Designing a minibinder against an ATP-binding protein from Methanobacterium

Our target is an ATP-binding protein from Methanobacterium, or possibly one domain of it. Here is its sequence: MVQCTALNISTKLEKIPILSKFIGNSMLKFGLGDYGQFQVQLAVEEAVTNIIKHGSLEVNDKISIKCQKRDNEIHIIIEDPGKPFNQKDVCEPDLKISPLKRDPGGLGIYFIKKYMDKINYTYKDGKNILTLIKYIK

We start from a helical minibinder of 67 residues: SEAKIIALLIGQRYAYYKKEYGKDNPEFRAYYLDKIFKMLYLFYKNGEIESPEDLSEAIDFVFRLLQ

Structure prediction before any mutation:
């Protein structure tokens, strides 16, 4: 059985607490424990904050967040109409370097990669499509 | 400790918010502070903070980051 939840938010940072509550409720519904809920919340908040900060979004643009439970995997699909991301910034993990030695801008990407089990990114039809995958254990 | 690093990240997010909106927002400050303390509780509950000294240091570090 596939369970789905969805949220659209404006491009304002003041929407982050609403996003966090939506993610927490969705992860709870899908059976993820409280530590996993925090991990996913941290990762999604960082991803969406980066979109707002760097995406060159218009005031009427929306960021779409969809959560899907697929067997023992949770898929969180984040779409925004901003300019394309640099795939190297998203897909190049180096968890050997201490987070304390990273530039402040790289700290969030480190935790996205550390806490999510898979990360997929594509740019299609004028949208960034970021998929974060968390396993249910 | 990972708790200190996450507290740094959360503090950086709040600092970015303050810079973008040009003022301290008590509601957002409370939100990020609550998030940090929830993280500390979860790490303690899951054995990631193994001693009272580690917990005290993590708490002190969190407060310094939010100043």
């Amino acid at each position: 059985m596939v369970q789905c939840t969805a949220l659209n938010i404006s491009t304002k940072l003041e929407k982050i607490p609403i996003l966090s509550k939506f993610i927490g409720n969705s992860m709870l519904k899908f059976g993820l424990g409280d530590y996993g809920q925090f991990q996913v919340q941290l990762a999604v908040e960082e991803a969406v904050t980066n979109i707002i900060k760097h995406g060159s979004l218009e005031v009427n643009d929306k960021i779409s967040i969809k959560c899907q439970k697929r067997d023992n995997e949770i898929h969180i699909i984040i779409e925004d109409p901003g300019k394309p991301f640099n795939q190297k910034d998203v897909c190049e993990p180096d968890l050997k370097i201490s987070p304390l030695k990273r530039d402040p801008g790289g700290l969030g990407i480190y935790f996205i990669k550390k806490y999510m089990d898979k990360i997929n990114y594509t740019y299609k039809d004028g949208k960034n499509i970021l998929t974060l995958i968390k396993y249910i254990k | 400790s990972e708790a200190k690093i996450i507290a740094l990240l959360i503090g950086q997010r709040y600092a970015y918010y303050k810079k973008e909106y040009g003022k301290d927002n008590p509601e957002f400050r409370a939100y990020y502070l609550d998030k940090i303390f929830k993280m500390l509780y979860l790490f303690y509950k899951n054995g990631e903070i193994e001693s009272p000294e580690d917990l005290s240091e993590a708490i002190d570090f969190v407060f310094r980051l939010l100043q």

The site is mostly helical. One side includes the target's Leu13, Ile16 and Pro17. The middle runs from Asp34 and Tyr35, past Phe38 and Leu42, to the acidic pair Glu45 and Glu46, and the other side stretches from Pro99 to Tyr115.

Every structure and binding effect here is a computer prediction, and none is measured. At each step a script changes the best design so far, which we call the baseline.

We begin with R13Q+L42R. The binder's Arg13, in helix 1, forms salt bridges with the target's Glu45 and Glu46, while its Leu42, in helix 2, rests on the target's Asp34, Tyr35 and Phe38. This binder is a weaker predicted hit than the baseline. Gln13 manages only a hydrogen bond to Glu46. Arg42 pairs with Asp34 but leaves Phe38, and the binder's Lys45 loses its own bridge to Asp34. The new charge pair probably cannot repay those losses.

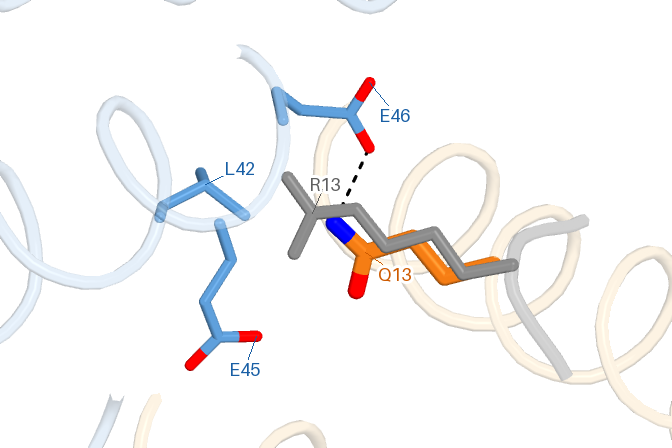
R13Q near the target's Leu42, Glu45 and Glu46, with the old side chain gray, the new one orange and target residues blue. In every panel, a dashed line is a polar contact in that particular model; the text goes by what most predictions agree on, which may be fewer bonds.

Next comes F28L+Y31F, both in helix 2. The binder's Phe28 lies against the target's Leu13, Glu14 and Pro17, and its Tyr31 touches Pro17 and hydrogen-bonds to Ser20 and Glu45. Modelling the pair suggests better binding, so it enters the baseline. Leu28 keeps only Pro17, while Phe31 gives up the hydrogen bonds and reaches the target's Ile16. A plain ring may suit this largely nonpolar patch, and the binder's Lys35 takes over the bond to Ser20.

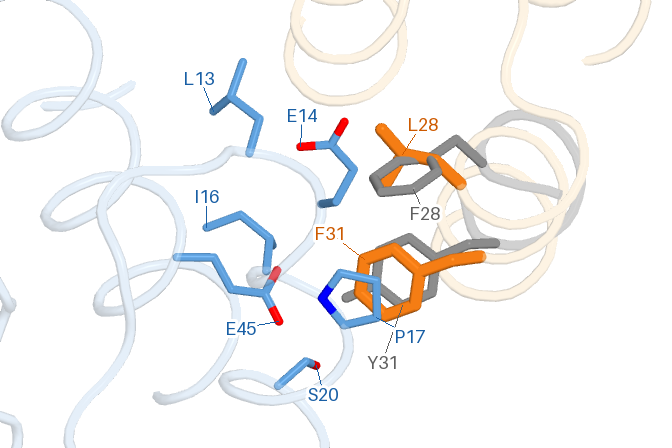
Y31F and F28L beside the target's Leu13, Glu14, Ile16, Pro17, Ser20 and Glu45.

Now take I5L+F43V. The binder's Ile5 nestles among the target's Pro99, Leu100, Leu107 and Phe111, and its Phe43 leans on Tyr35. Against the target, these changes make for a worse predicted binder. Leu5 loses Pro99 and Leu100, and Val43 trades Tyr35 for Phe38. Both remain hydrophobic, so shape is the likely problem.

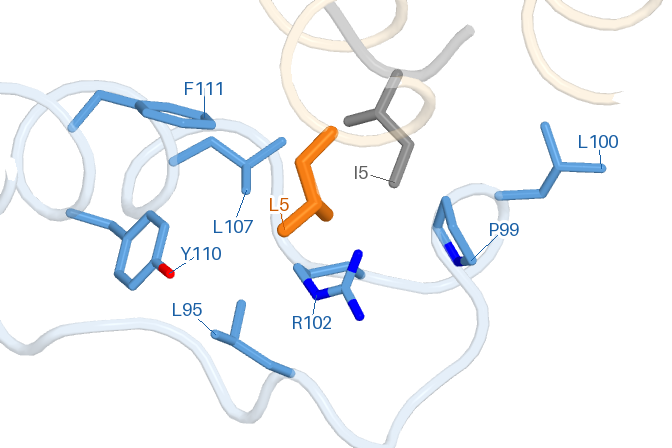
I5L among target residues including Pro99, Leu100, Leu107 and Phe111.

In R13F+L28V+F43L, the binder residues replaced are Arg13 at the acidic pair, Leu28 on Pro17 and Phe43 on Tyr35. The prediction: a worse binder. Leu43 still reaches Tyr35, but Val28 has no lasting contact, and Phe13 lies against the target's Glu46 and Thr49. A ring cannot balance a carboxylate's charge, which plausibly adds to the cost of the lost packing.

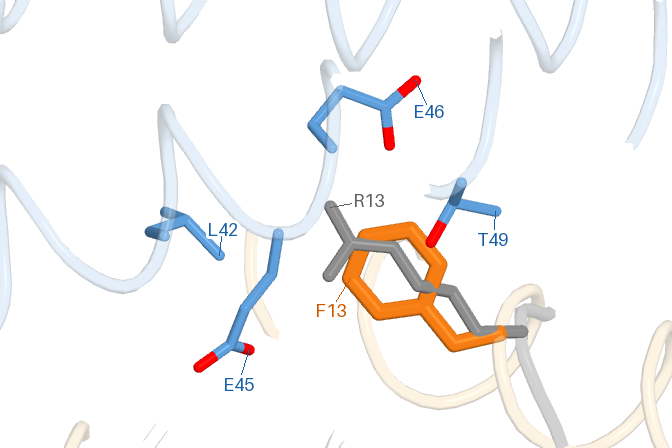
R13F beside the target's Leu42, Glu45, Glu46 and Thr49.

With L28W+F31Y we return to the binder's two residues on Pro17, of which Phe31 also covers Ile16 and Ser20. The bottom line is much poorer predicted binding. Trp28 adds contact with the target's Glu14, and Tyr31 recovers its hydrogen bonds but leaves Ile16. Extra bulk and polarity may keep helix 2 from settling here.

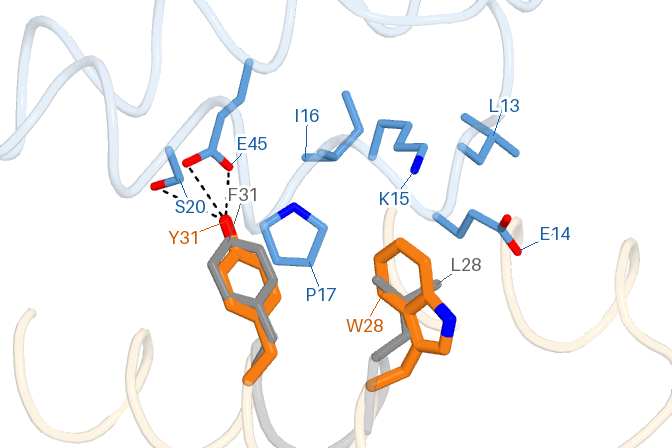
F31Y and L28W near the target's Glu14, Ile16, Pro17, Ser20 and Glu45.

E2I+F31I replaces that same ring along with the binder's Glu2, which touches the target's Phe111, pairs with Lys114 and hydrogen-bonds to Tyr115. This binder is a far weaker predicted hit than the baseline. It finds no reliable placement on the target, so we have no new contacts to read and cannot tell which change matters more.

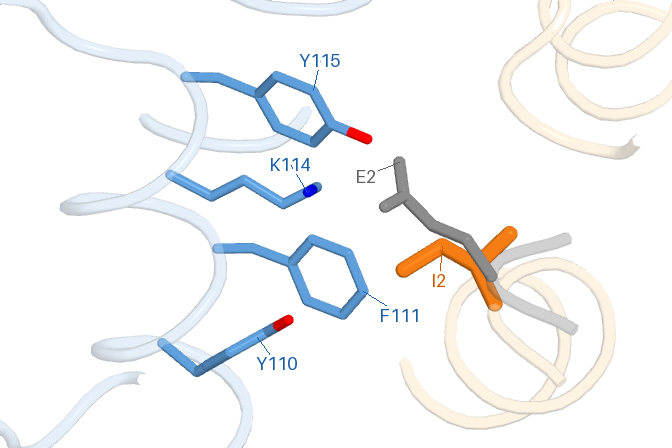
E2I with the target's Tyr110, Phe111, Lys114 and Tyr115.

On to L42M+F43E. The binder's Leu42 sits on Asp34, Tyr35 and Phe38, and its Phe43 on Tyr35. Modelling suggests essentially unchanged binding, and the baseline stays. Met42 keeps the same partners, while Glu43 hydrogen-bonds to the target's Tyr35 and Tyr115. Tyrosine offers both a ring and a hydroxyl, so polar bonds may be standing in for packing.

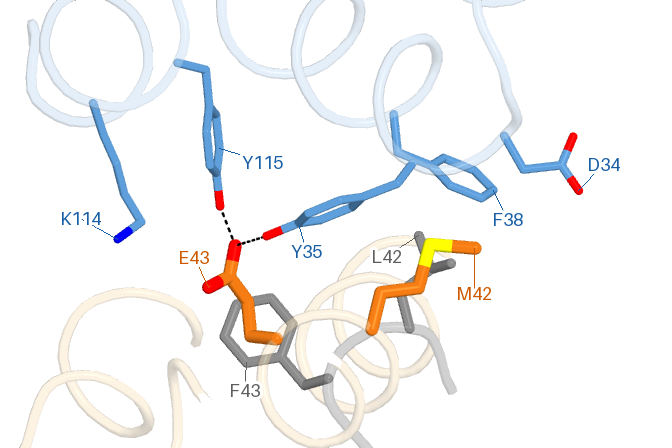
L42M and F43E near the target's Asp34, Tyr35, Phe38 and Tyr115.

Consider Y17K+M39A. The binder's Tyr17, in helix 1, contacts the target's Leu13 and Glu14, and its Met39, in helix 2, touches Phe38. These changes make for a better predicted binder, and we carry them forward. The pose shifts: Lys17 forms a salt bridge with the target's Glu46, Ala39 still meets Phe38, and the binder's Ile10 now reaches that ring too, while its Glu2 lets go. Added positive charge by the acidic pair and a smaller side chain at Phe38 may both favor this seating.

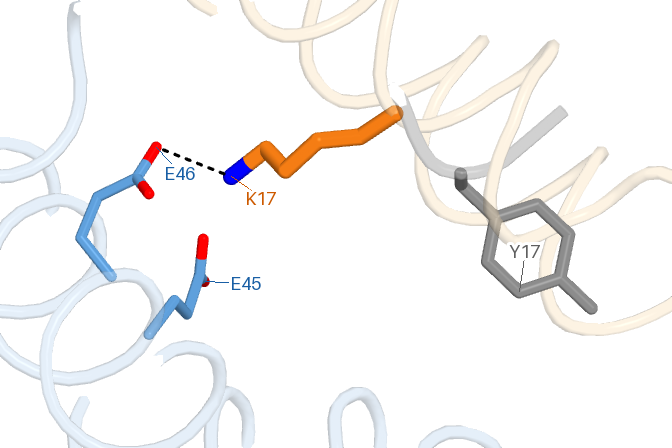
Y17K near the target's Glu45 and Glu46, with the old binder laid onto the new pose.

Then we have I5D+Y16W. In the shifted pose, the binder's Ile5 touches the target's Leu100, and its Tyr16 covers Pro104 and Gly105. The prediction: no real change in binding, so we keep the baseline. Asp5 has no stable partner, and Trp16 covers the same spot as the tyrosine. Position 5 seems to contribute little in this pose.

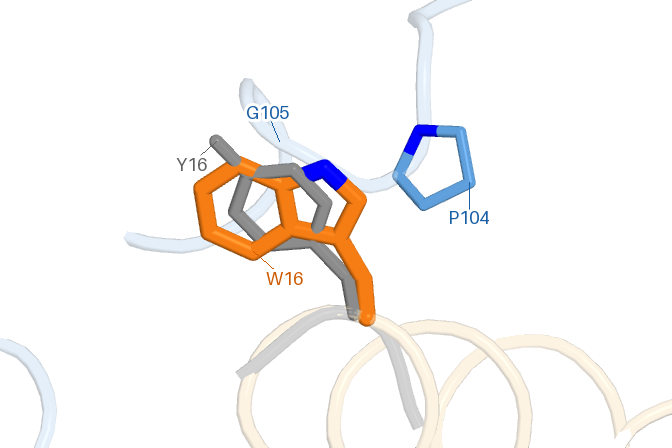
Y16W over the target's Pro104 and Gly105.

I6L+Y16W+E48L changes the binder's Ile6, on the target's Tyr110 and Lys114, its Tyr16 again, and its Glu48, a loop residue against Tyr35. The bottom line is improved predicted binding, and all three join the baseline. Leu6 keeps only Lys114, Trp16 stays on Pro104 and Gly105, and Leu48 lies on Tyr35, as the binder's Leu42 now does too. Leucine may be a better neighbor for that ring than a carboxylate, though the contacts change little and no single change can claim the gain.

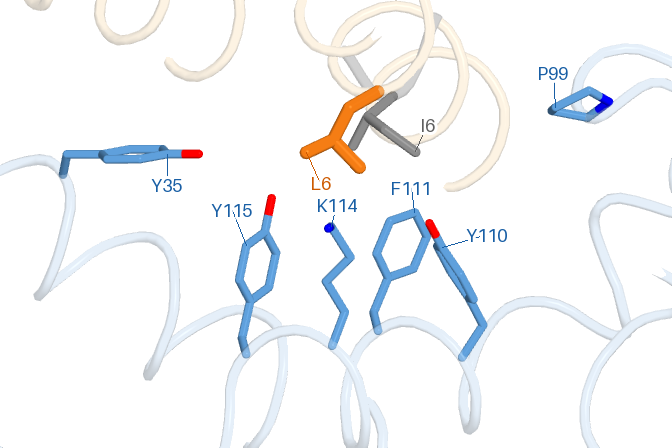
I6L near target residues including Tyr110, Phe111, Lys114 and Tyr115.

Now for R13S+K38L+R64K. The binder's Arg13 here bridges to Glu46, bonds to the backbone of Pro104 and Gly105, and lies along Leu107 and Phe111. Its Lys38 and Arg64 have no regular partners. This binder is a comparable predicted hit to the baseline, which stands. Ser13 retains only Phe111, Lys64 stays clear, and Leu38 picks up the target's Phe38. That new packing may offset the loss of the arginine's network.

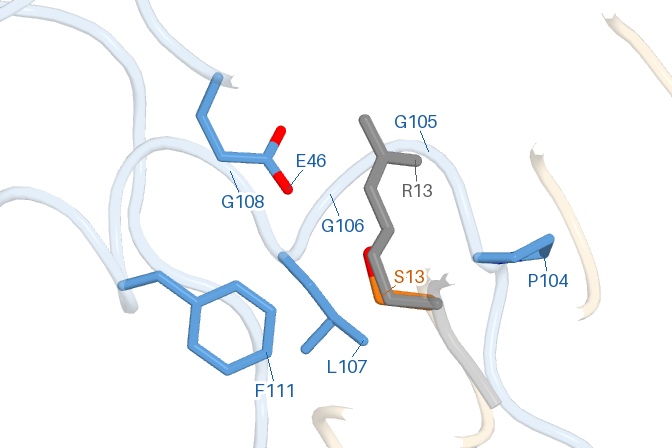
R13S near the target's Glu46, Pro104, Gly105, Leu107 and Phe111.

We turn to K35Q+F43I+L48K. The binder's Lys35 hydrogen-bonds to the target's Ser20 and Gln41 and pairs with Glu45, while its Phe43 and Leu48 both rest on Tyr35. Modelling suggests much poorer binding. No trustworthy pose emerges, so any explanation is tentative, but altering two neighbors of Tyr35 while removing a salt bridge may be too much at once.

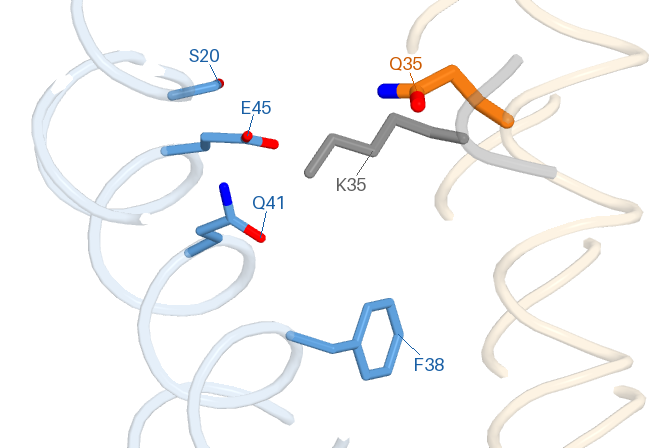
K35Q with the target's Ser20, Phe38, Gln41 and Glu45.

In I5D+F31H, the binder's Ile5 starts on the target's Pro99, and its Phe31 on Ile16, Pro17, Ser20 and Glu45. These changes make for an essentially unchanged predicted binder and are not kept. Asp5 again has no lasting contact. His31 holds Pro17 and hydrogen-bonds to Glu45, while the binder's Leu28 picks up Ile16. A compact polar ring can apparently serve here.

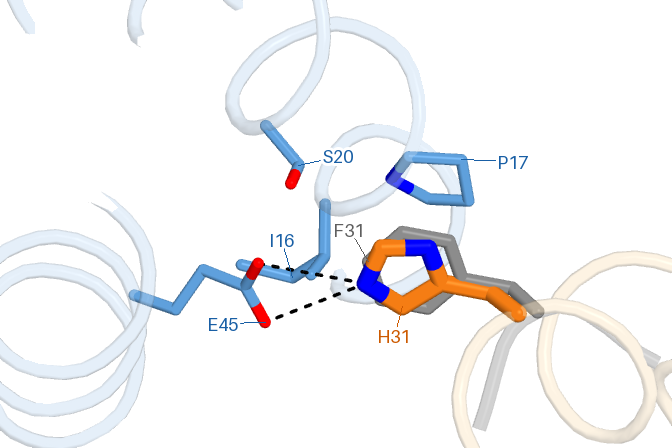
F31H beside the target's Ile16, Pro17, Ser20 and Glu45.

Y32W+N46A involves two binder residues at the fringe, Tyr32 grazing the target's Ile16 and Asn46 brushing Asp34 and Tyr35. The prediction: a much worse binder. Trp32 only skims the acidic pair, and Ala46 makes no consistent contact. The binder's Tyr14 and Lys35 lose hydrogen bonds to Glu45 and Gln41, respectively, hinting at crowding, but the contacts do not fully explain so large a drop.

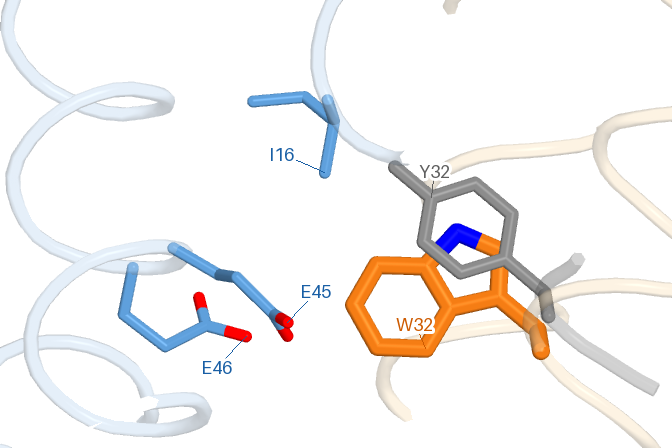
Y32W near the target's Ile16, Glu45 and Glu46.

K17E+K35R swaps the binder's lysines that pair with Glu46 and Glu45, respectively. The bottom line is far poorer predicted binding. The pose moves, leaving Glu17 against the target's Leu13. Arg35 keeps the bridge to Glu45 and touches Phe38, but loses Ser20 and Gln41. Repulsion between Glu17 and the acidic pair is a likely contributor.

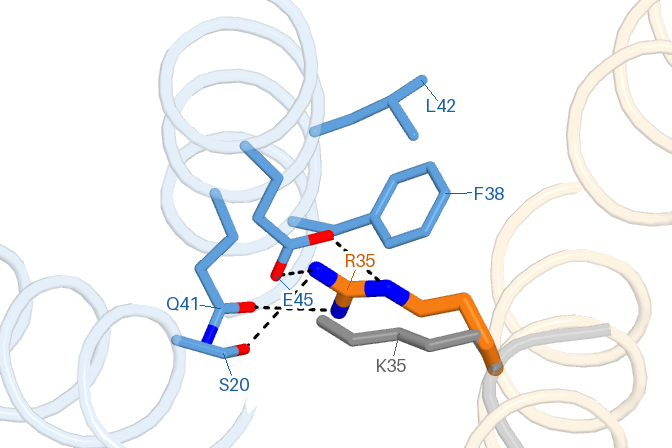
K35R beside the target's Ser20, Phe38, Gln41, Leu42 and Glu45.

With F31E+N46D, we change the binder's ring over Ile16 and Pro17, and its asparagine near Asp34 and Tyr35. This binder is a far weaker predicted hit than the baseline. Asp46 hydrogen-bonds to Tyr35, but Glu31 hardly reaches Pro17. Losing the ring probably hurts, as may placing acids near the target's Glu45 and Asp34.

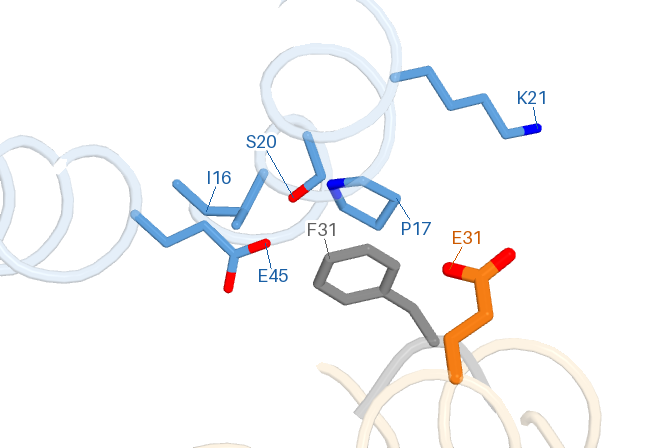
F31E near the target's Ile16, Pro17, Ser20, Lys21 and Glu45.

In I10V+K35S, the binder's Ile10 starts among the target's Phe38, Leu42, Phe111 and Tyr115, and its Lys35 is bonded to Ser20, Gln41 and Glu45. Modelling suggests about the same binding, and the baseline holds. Val10 keeps the two phenylalanines, and Ser35 has no steady partner. The binder's Glu2, Leu6 and Phe43 gain contacts that may compensate, so the lysine appears dispensable in this setting.

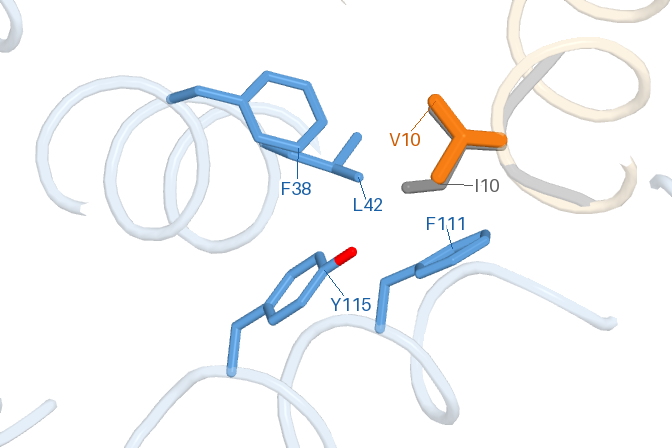
I10V among the target's Phe38, Leu42, Phe111 and Tyr115.

The best design overall is therefore the one from the tenth step, carrying I6L+Y16W+Y17K+F28L+Y31F+M39A+E48L. It has a confidently modelled interface and is predicted to bind far better than the start. Its sequence is: SEAKILALLIGQRYAWKKKEYGKDNPELRAFYLDKIFKALYLFYKNGLIESPEDLSEAIDFVFRLLQ

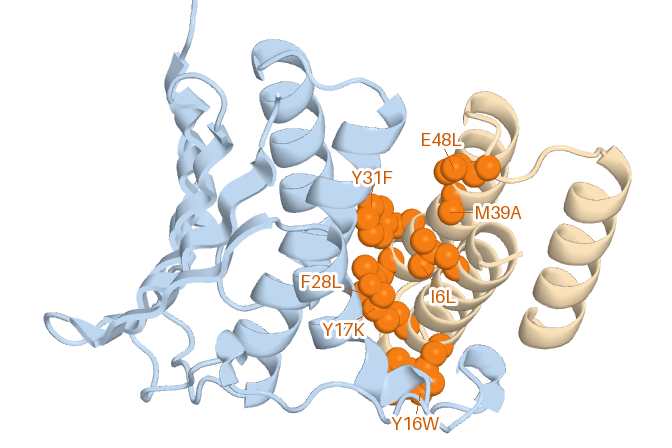
The final complex, with the target pale blue, the binder pale orange and side chains that differ from the start shown as orange spheres.

So what does this target want? Remembering that every change came with others, the predictions favor hydrophobic packing around a positively charged center. Binder position 10 suits isoleucine or valine against the target's Phe38 and Phe111, with a small alanine at 39 also meeting Phe38. Position 31 suits phenylalanine or histidine over Pro17, with leucine at 28, and position 16 suits an aromatic ring over Pro104 and Gly105. Around the target's Tyr35, the predictions favor leucine or methionine at 42, leucine at 48, and phenylalanine or a hydrogen-bonding glutamate at 43.

Facing Glu45 and Glu46, they favor lysine at binder position 17, supported by Arg13 and Lys35, although each of those two gives way to serine in one combination without predicted loss. They weigh against designs with acids at 17 or 31, tryptophan at 28 or 32, or an aliphatic replacement for the ring at 31 or 43.